# Fitting a minibinder around a tryptophan on Spo0A

A tryptophan projects from a helix of the target, a bacterial protein containing the C-terminal domain of sporulation initiation factor Spo0A. Its broad ring lies among glutamates, in a site with an arginine toward either end. The design began as a helical minibinder of 70 residues. All structures and binding effects here were predicted by a model, so experiments might tell a different story.

Target sequence: MRFLHACDKLGKKGRNNKEATMIIVKDRKNIELEWQVTEILHEFGVPAHLKGYGYIREAIMMLVEDMEIAHSITKVLYYDIAKKHGTTVSKVERSIRNAVEVSWARGNIEAFEKYFGYSIAGGRRKPCNSEYMVQIADRIRLNSMAC

Starting binder: SLSAEDRRFIRQALRMIRSYKEIGDRDLILRIIRSLSPEERRVLLELARREGLERVYEEFLREVEEEEAQ

Predicted complex (target, then binder):
Amino acid sequence: MRFLHACDKLGKKGRNNKEATMIIVKDRKNIELEWQVTEILHEFGVPAHLKGYGYIREAIMMLVEDMEIAHSITKVLYYDIAKKHGTTVSKVERSIRNAVEVSWARGNIEAFEKYFGYSIAGGRRKPCNSEYMVQIADRIRLNSMAC
Amino acid sequence: SLSAEDRRFIRQALRMIRSYKEIGDRDLILRIIRSLSPEERRVLLELARREGLERVYEEFLREVEEEEAQ
């Protein structure tokens, strides 16, 4: 047992320690990914208080896990996020679009060149939601393949 | 005892706490601390002391512990 909630229920927890360990390991893998995405969003100048911040982070995490979702951004990606948060696809899309717009207006040019390639620097147009999210997700996937 | 992976995660958590002022994602820090066992929280405290981050970490830890007591 990696932890003991030794509080009020000591000795009552005789449950499967292997199962609890597996759940904890899975949670940490997700937290590590969430942190990677968070660092990138910070580099890109996305403020943490925007509603779209959470949505875009979740979207990028989903794309890292399954890039095939990139073919169905509205029908799968936005839908799943909207369902989870009790909102609409259109509100998710607008919130993400706002975050991308703020990011482009305030972001670090070096960060954009790093993730979007040098050829898009100098007079480049703001990426659409899918370009923004897919480029970040793809870089994360490539980095995790490097040992 | 803590595995090599657990120790790596704790070091990463310390790095996140060090970067808090720049990143400003309080909720993520709190969720990280919630995921730690009591032993891991103590180890992180020792590491935080060595790097001058004890006060910052303790503020977050206190908030998590208050939530758990409710």
């Amino acid at each position: 047992m990696r932890f003991l909630h030794a509080c009020d229920k000591l000795g009552k927890k005789g449950r499967n320690n292997k199962e609890a360990t597996m759940i904890i390991v899975k949670d940490r893998k997700n937290i590590e990914l969430e942190w990677q995405v968070t660092e990138i969003l910070h580099e890109f100048g996305v403020p943490a208080h925007l509603k779209g911040y959470g949505y875009i982070r979740e979207a990028i995490m989903m794309l890292v896990e399954d890039m095939e979702i990139a073919h169905s951004i509205t029908k799968v990606l936005y839908y799943d996020i909207a369902k989870k948060h009790g909102t609409t696809v259109s509100k998710v899309e607008r919130s993400i679009r706002n975050a991308v717009e703020v990011s482009w207006a305030r972001g670090n040019i070096e960060a954009f060149e790093k993730y979007f390639g040098y050829s898009i620097a100098g007079g480049r147009r703001k990426p659409c939601n899918s370009e923004y999210m897919v480029q970040i997700a793809d870089r994360i996937r490539l980095n995790s393949m490097a040992c | 005892s803590l595995s090599a992976e657990d120790r790596r995660f704790i070091r990463q958590a310390l790095r996140m706490i060090r970067s808090y002022k720049e990143i400003g994602d309080r909720d993520l820090i709190l969720r990280i601390i919630r995921s730690l066992s009591p032993e891991e929280r103590r180890v992180l405290l020792e590491l935080a002391r060595r790097e001058g981050l004890e006060r910052v970490y303790e503020e977050f830890l206190r908030e998590v512990e208050e939530e758990e007591a409710q």

At the start, the binder's Met16, Ser19, Ile23 and Leu28 gathered around that tryptophan, Trp35. At one end, target Arg28 formed salt bridges with binder Asp6 and Glu40. At the other, target Arg57 paired with binder Asp25. Each step made one or more replacements in the binder and was compared with the running best.

## The first helix and the loop beyond it

With histidine in place of Asp25, computed binding fell sharply. From its loop, the aspartate had made a hydrogen bond to target Tyr53 as well as its salt bridge with Arg57. The variant could not be placed reliably on the target, perhaps because a mostly neutral ring was a poor substitute for a negative charge.

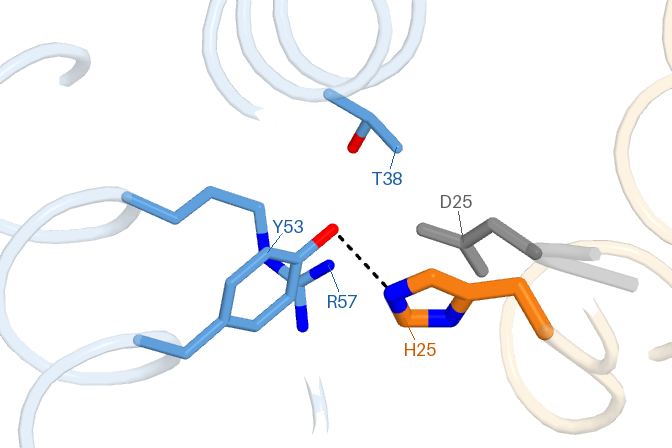
Histidine (orange) in place of Asp25 (gray), with target Thr38, Tyr53 and Arg57 in blue. Only one of the repeated predictions is pictured each time, with dashes for its possible hydrogen bonds; a bond that most other predictions lack is treated as absent in the text.

Leucine in place of Phe9 was predicted to bind worse. The phenylalanine had rested against target Arg28, Ile31 and Glu32, whereas leucine kept only Arg28. Binder Gln12 picked up a contact with Glu32, apparently too little to make up for the missing ring.

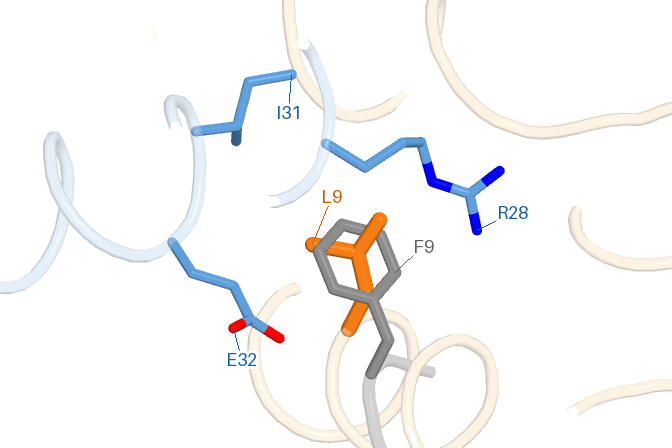
Leucine in place of Phe9, beside target Arg28, Ile31 and Glu32.

Glutamine in place of Ile23 lowered computed binding. Isoleucine had touched target Trp35 and His42, and glutamine retained only the histidine. Although binder Ile32 gained contact with Trp35, the result suggested that position 23 suited a nonpolar side chain.

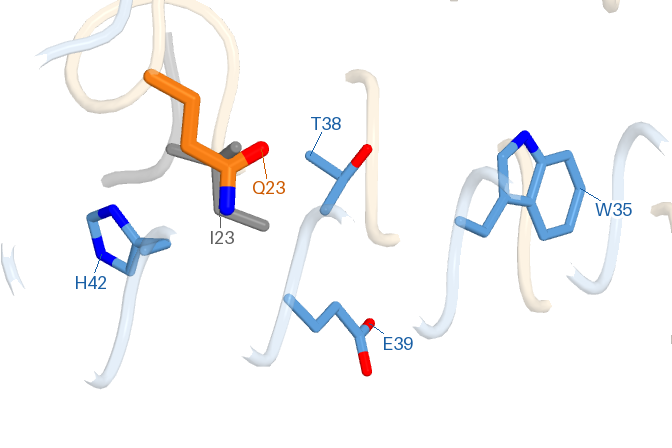
Glutamine in place of Ile23, with target Trp35, Thr38, Glu39 and His42.

The next step, glutamine in place of Phe9, also reduced predicted binding. Like leucine, glutamine stayed against target Arg28 but lost Ile31 and Glu32. That polar and nonpolar side chains lost the same contacts pointed to the ring's size and shape.

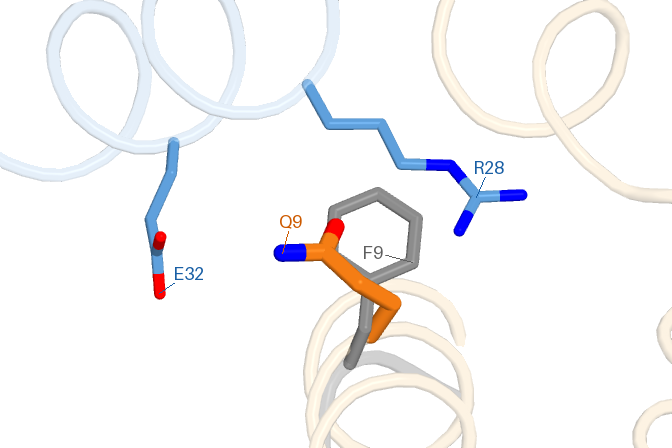
Glutamine in place of Phe9 near target Arg28 and Glu32, with the old binder laid onto the new pose.

## Around the target's Arg28 and Glu32

One step combined tryptophan in place of Phe9, lysine in place of Gln12 and glycine in place of Leu36, and was predicted to bind far worse. Phe9 had been well engaged, while Gln12 had only grazed target Trp35 and Leu36, in a loop, had grazed target Arg28. No dependable arrangement emerged, and the loss could not be assigned to any single replacement.

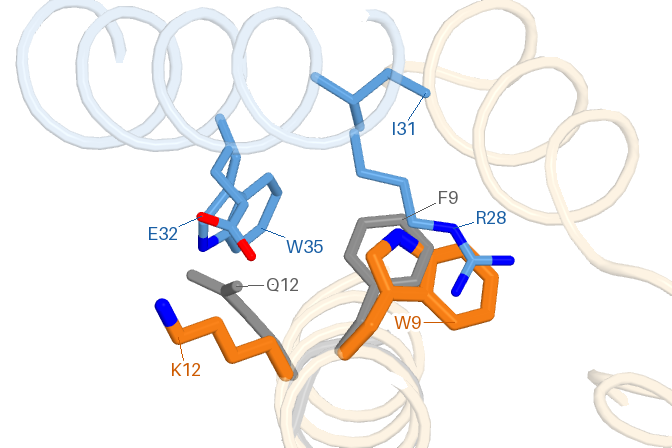
Tryptophan in place of Phe9 and lysine in place of Gln12, laid onto the earlier pose beside target Arg28, Ile31, Glu32 and Trp35.

Lysine in place of Glu40 sent computed binding steeply down. This glutamate on the third helix had formed a salt bridge with target Arg28, and reversing its charge probably turned attraction into repulsion. The binder's position became uncertain.

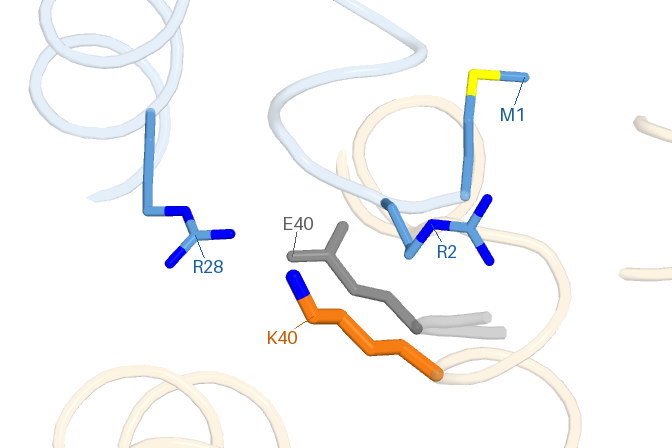
Lysine in place of Glu40, with target Met1, Arg2 and Arg28.

With isoleucine in place of Phe9, the design was predicted to bind worse. The binder shifted, and the new side chain reached target Arg28 but neither Ile31 nor Glu32. A compact, branched side chain seemed unable to cover the same surface as a flat ring.

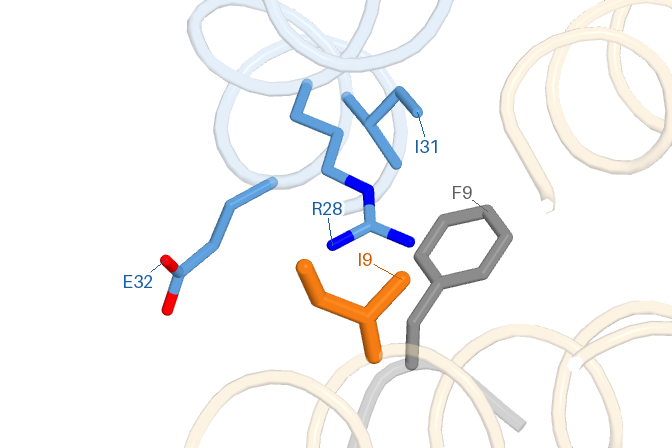
Isoleucine in place of Phe9, near target Arg28, Ile31 and Glu32.

Tyrosine in place of Phe9 raised computed binding and gave a new running best. Tyrosine lay against target Arg28 and Glu32, although it lost Ile31, and binder Ile23 lost target Trp35. These contacts did not explain the gain. Possibly a ring with a polar tip suited the charged surroundings.

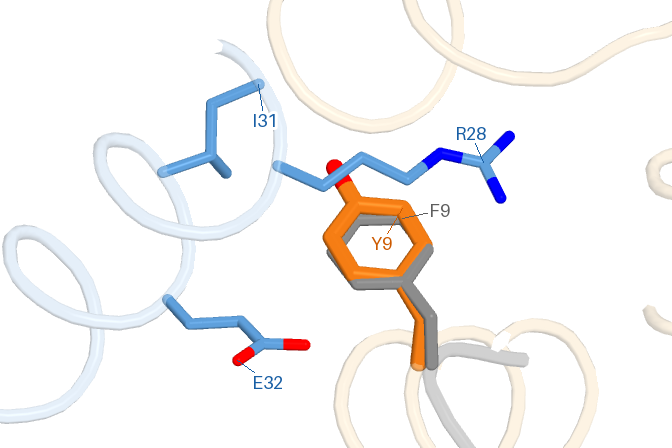
Tyrosine in place of Phe9, near target Arg28, Ile31 and Glu32.

On the Tyr9 design, asparagine in place of Ser35 was predicted to bind far worse. This second-helix position kept its backbone hydrogen bond to target Arg28, added another hydrogen bond to it, and pressed against Arg28 and Ile31. Farther away, binder Asp25 lost its packing against target Tyr53. The larger side chain may have disturbed the overall fit despite its local gains.

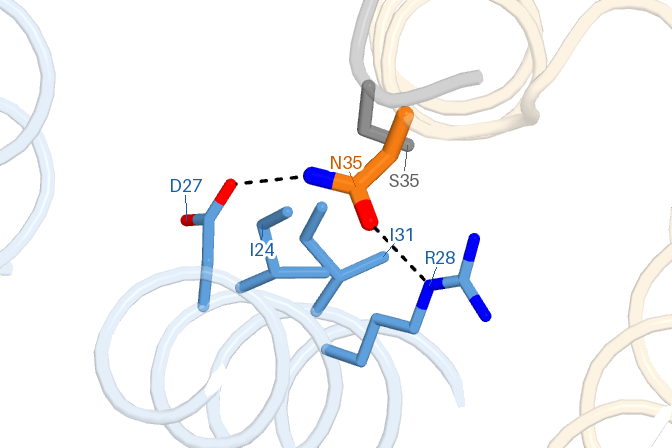
Asparagine in place of Ser35, with target Ile24, Asp27, Arg28 and Ile31.

With tyrosine in place of Gln12, computed binding went down. Glutamine had only brushed target Glu32 and Trp35, while tyrosine settled against both, and binder Ile23 regained Trp35. However, binder Asp25 again lost its packing against target Tyr53, a cost that may have outweighed the added contact.

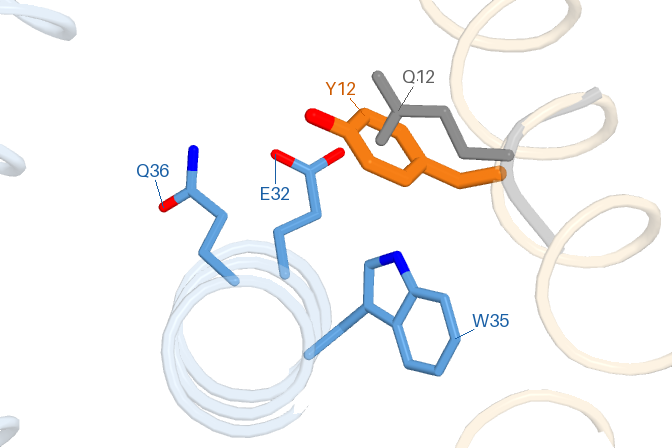
Tyrosine in place of Gln12 near target Glu32, Trp35 and Gln36, with the old binder laid onto the new pose.

## The middle of the site and its flanks

Histidine in place of Leu28 caused a large drop in computed binding. From the second helix, leucine had nestled against target Glu34, Trp35 and Thr38. The variant had no trustworthy placement, and a polar, rigid ring may have fitted badly in that space.

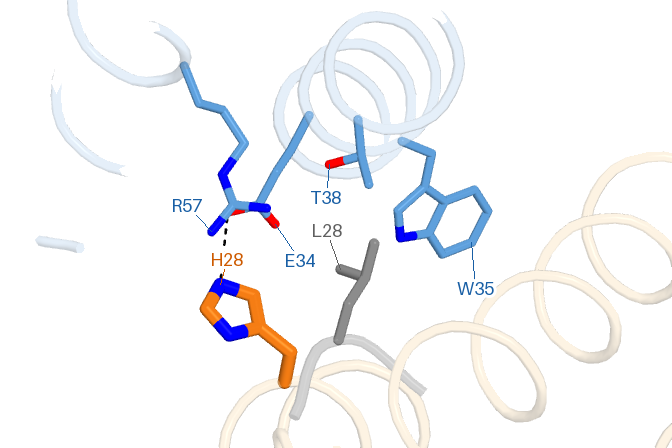
Histidine in place of Leu28, with target Glu34, Trp35, Thr38 and Arg57.

Phenylalanine in place of Glu40 was predicted to bind much worse. The salt bridge with target Arg28 gave way to a glancing contact, and binder Ser35 lost its backbone hydrogen bond to the same arginine. Together with the lysine result, this argued for a negative charge at position 40.

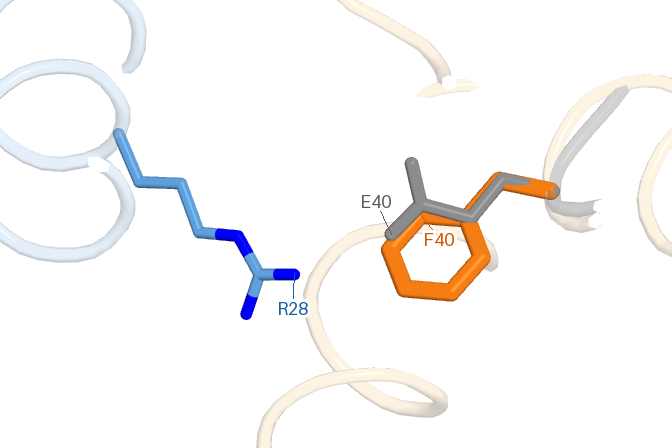
Phenylalanine in place of Glu40 beside target Arg28, with the old binder laid onto the new pose.

Glutamine in place of Ile23, now tried on the Tyr9 design, cut computed binding sharply. Here isoleucine had leaned on target Thr38 and His42. Glutamine stayed against His42 and formed hydrogen bonds to it and to target Tyr53, but left Thr38, while binder Asp25 lost its packing against Tyr53. The new bonds may not have repaid the cost of taking an amide out of water.

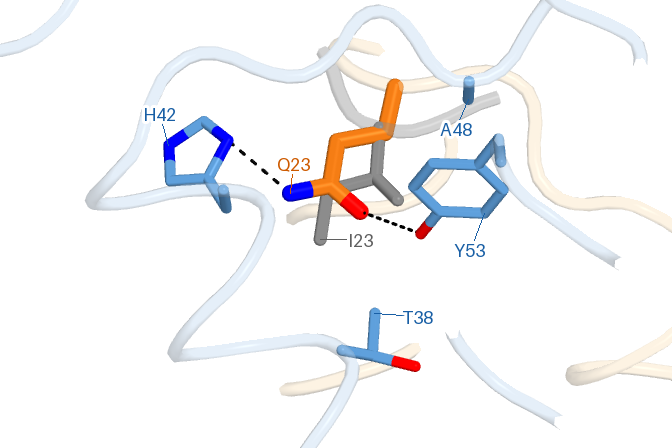
Glutamine in place of Ile23 near target Thr38, His42, Ala48 and Tyr53, with the old binder laid onto the new pose.

With aspartate in place of Tyr9, predicted binding fell a long way, and the complex became poorly defined. The replacement removed the ring that had covered target Arg28 and Glu32, and its negative charge may also have repelled that glutamate.

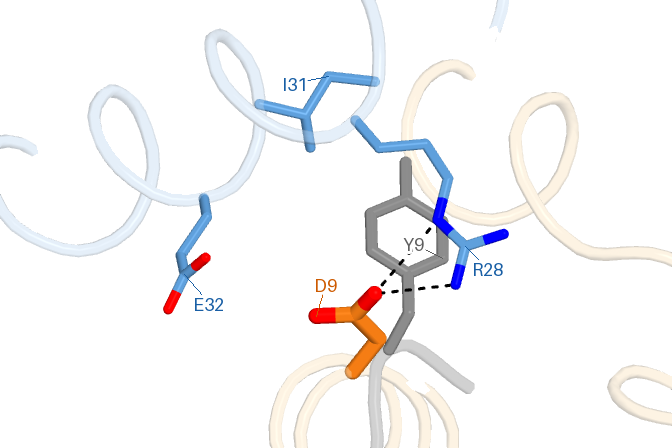
Aspartate in place of Tyr9, beside target Arg28, Ile31 and Glu32.

Phenylalanine in place of Leu36 was predicted to bind worse. The ring made fuller contact with target Arg28 than leucine had, but the binder moved. Its Ile23 regained target Trp35 while its Asp25 lost packing against target Tyr53, suggesting that bulk in this loop unsettled the opposite end.

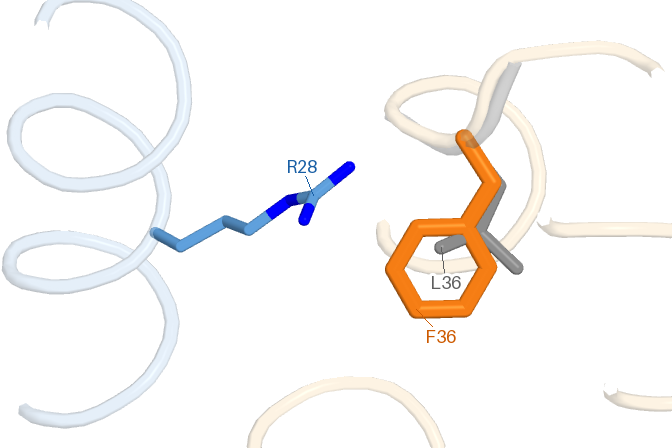
Phenylalanine in place of Leu36 beside target Arg28, with the old binder laid onto the new pose.

Proline in place of Leu28 was predicted to bind better, and joined Tyr9 in the running best. Proline kept target Glu34 and Trp35 but let go of Thr38. Binder Ser19 and Ile23 closed onto Trp35, and binder Arg31 onto Glu34. Proline is often tolerated near the start of a helix, and its compact ring may have let these neighbours approach.

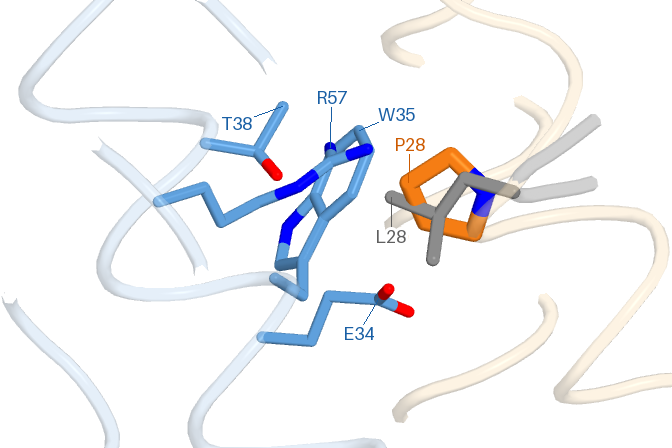
Proline in place of Leu28, with target Glu34, Trp35, Thr38 and Arg57.

## The charged rim

Leucine in place of Ser19, glutamate in place of Asp25 and lysine in place of Arg31 together raised computed binding, and all were carried forward. Position 19 traded target Trp35 for Glu39 and His42. Glu25 preserved the hydrogen bond and packing with target Tyr53 and the salt bridge with Arg57. Lys31 kept the salt bridge with target Glu34, moved its packing from that residue to target Ile31, and no longer held a positive charge close to Arg57.

The binder also shifted. Its Tyr9, Gln12 and Ala13 came against target Trp35, its Ile23 left Trp35 and His42, and its Glu5 drew away from the like charge of target Glu32. Reduced repulsion and new cover for the tryptophan could both have helped, but no replacement was tested alone.

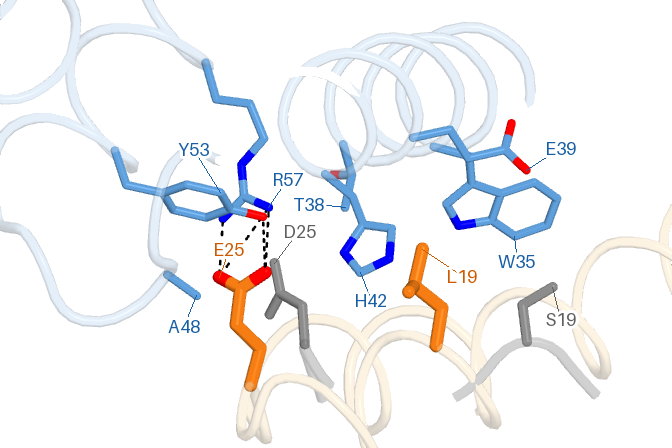
Glutamate in place of Asp25 and leucine in place of Ser19, with target residues including Trp35, Glu39, His42, Tyr53 and Arg57.

Valine in place of Asp6 left computed binding about the same and was not kept. The first helix lost its salt bridge with target Arg28, which valine scarcely reached. That pairing appeared dispensable in this design.

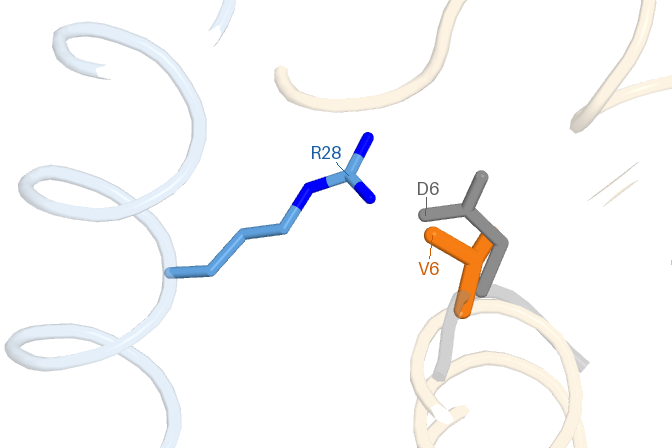
Valine in place of Asp6, beside target Arg28.

With glutamate in place of Asp6, predicted binding was again essentially unchanged, and the running best stood. Despite keeping the charge, glutamate only skimmed target Arg28 and made no salt bridge. Binder Glu40 may have been partner enough for that arginine.

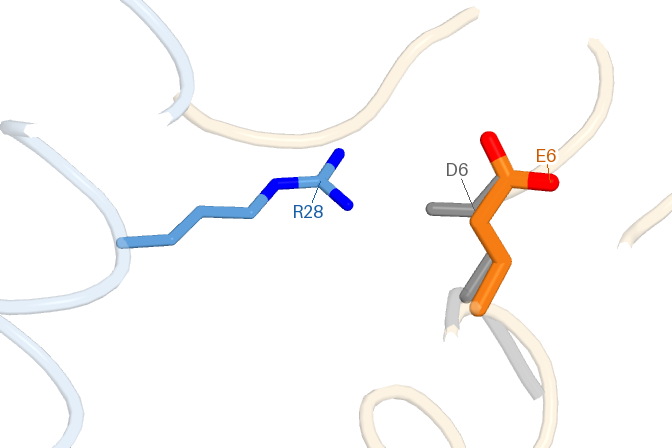
Glutamate in place of Asp6, beside target Arg28.

## The whole interface

The best design overall carried Tyr9, Leu19, Glu25, Pro28 and Lys31. It was predicted to bind far better than the starting binder, with a confidently modelled interface.

Final binder: SLSAEDRRYIRQALRMIRLYKEIGERDPILKIIRSLSPEERRVLLELARREGLERVYEEFLREVEEEEAQ

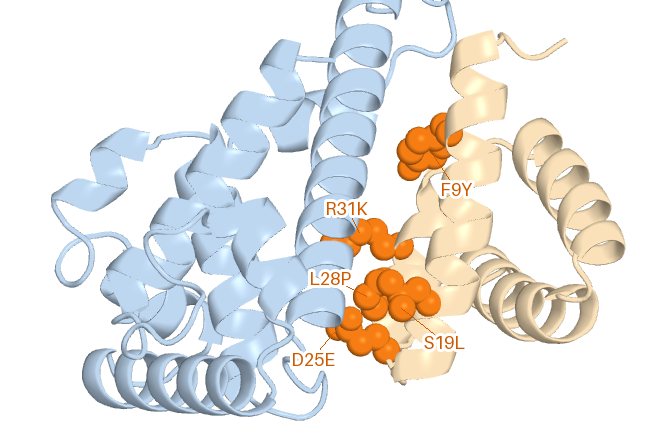
The final complex, with the target in pale blue, the binder in pale orange and side chains that differ from the start as orange spheres.

The predictions favored an acidic side chain at each end of the binder's interface: at position 40 for target Arg28, and at position 25 for target Arg57 and Tyr53. Between them, binder Tyr9, Gln12, Ala13, Met16, Tyr20 and Ile32 surrounded target Trp35. Position 9 did best with tyrosine, followed by phenylalanine. Among the residues tried, the binder also fared best with nonpolar isoleucine at 23, compact proline at 28 and small serine at 35. Leu19, Glu25 and Lys31 were favored as a set, while position 6 tolerated change.

The predictions argued against removing the acids at 25 and 40, giving up the ring at 9, or putting glutamine at 23 or histidine at 28. They also disfavored extra bulk at 12, 35 and 36, where new local contacts came with looser packing against target Tyr53 and lower computed binding.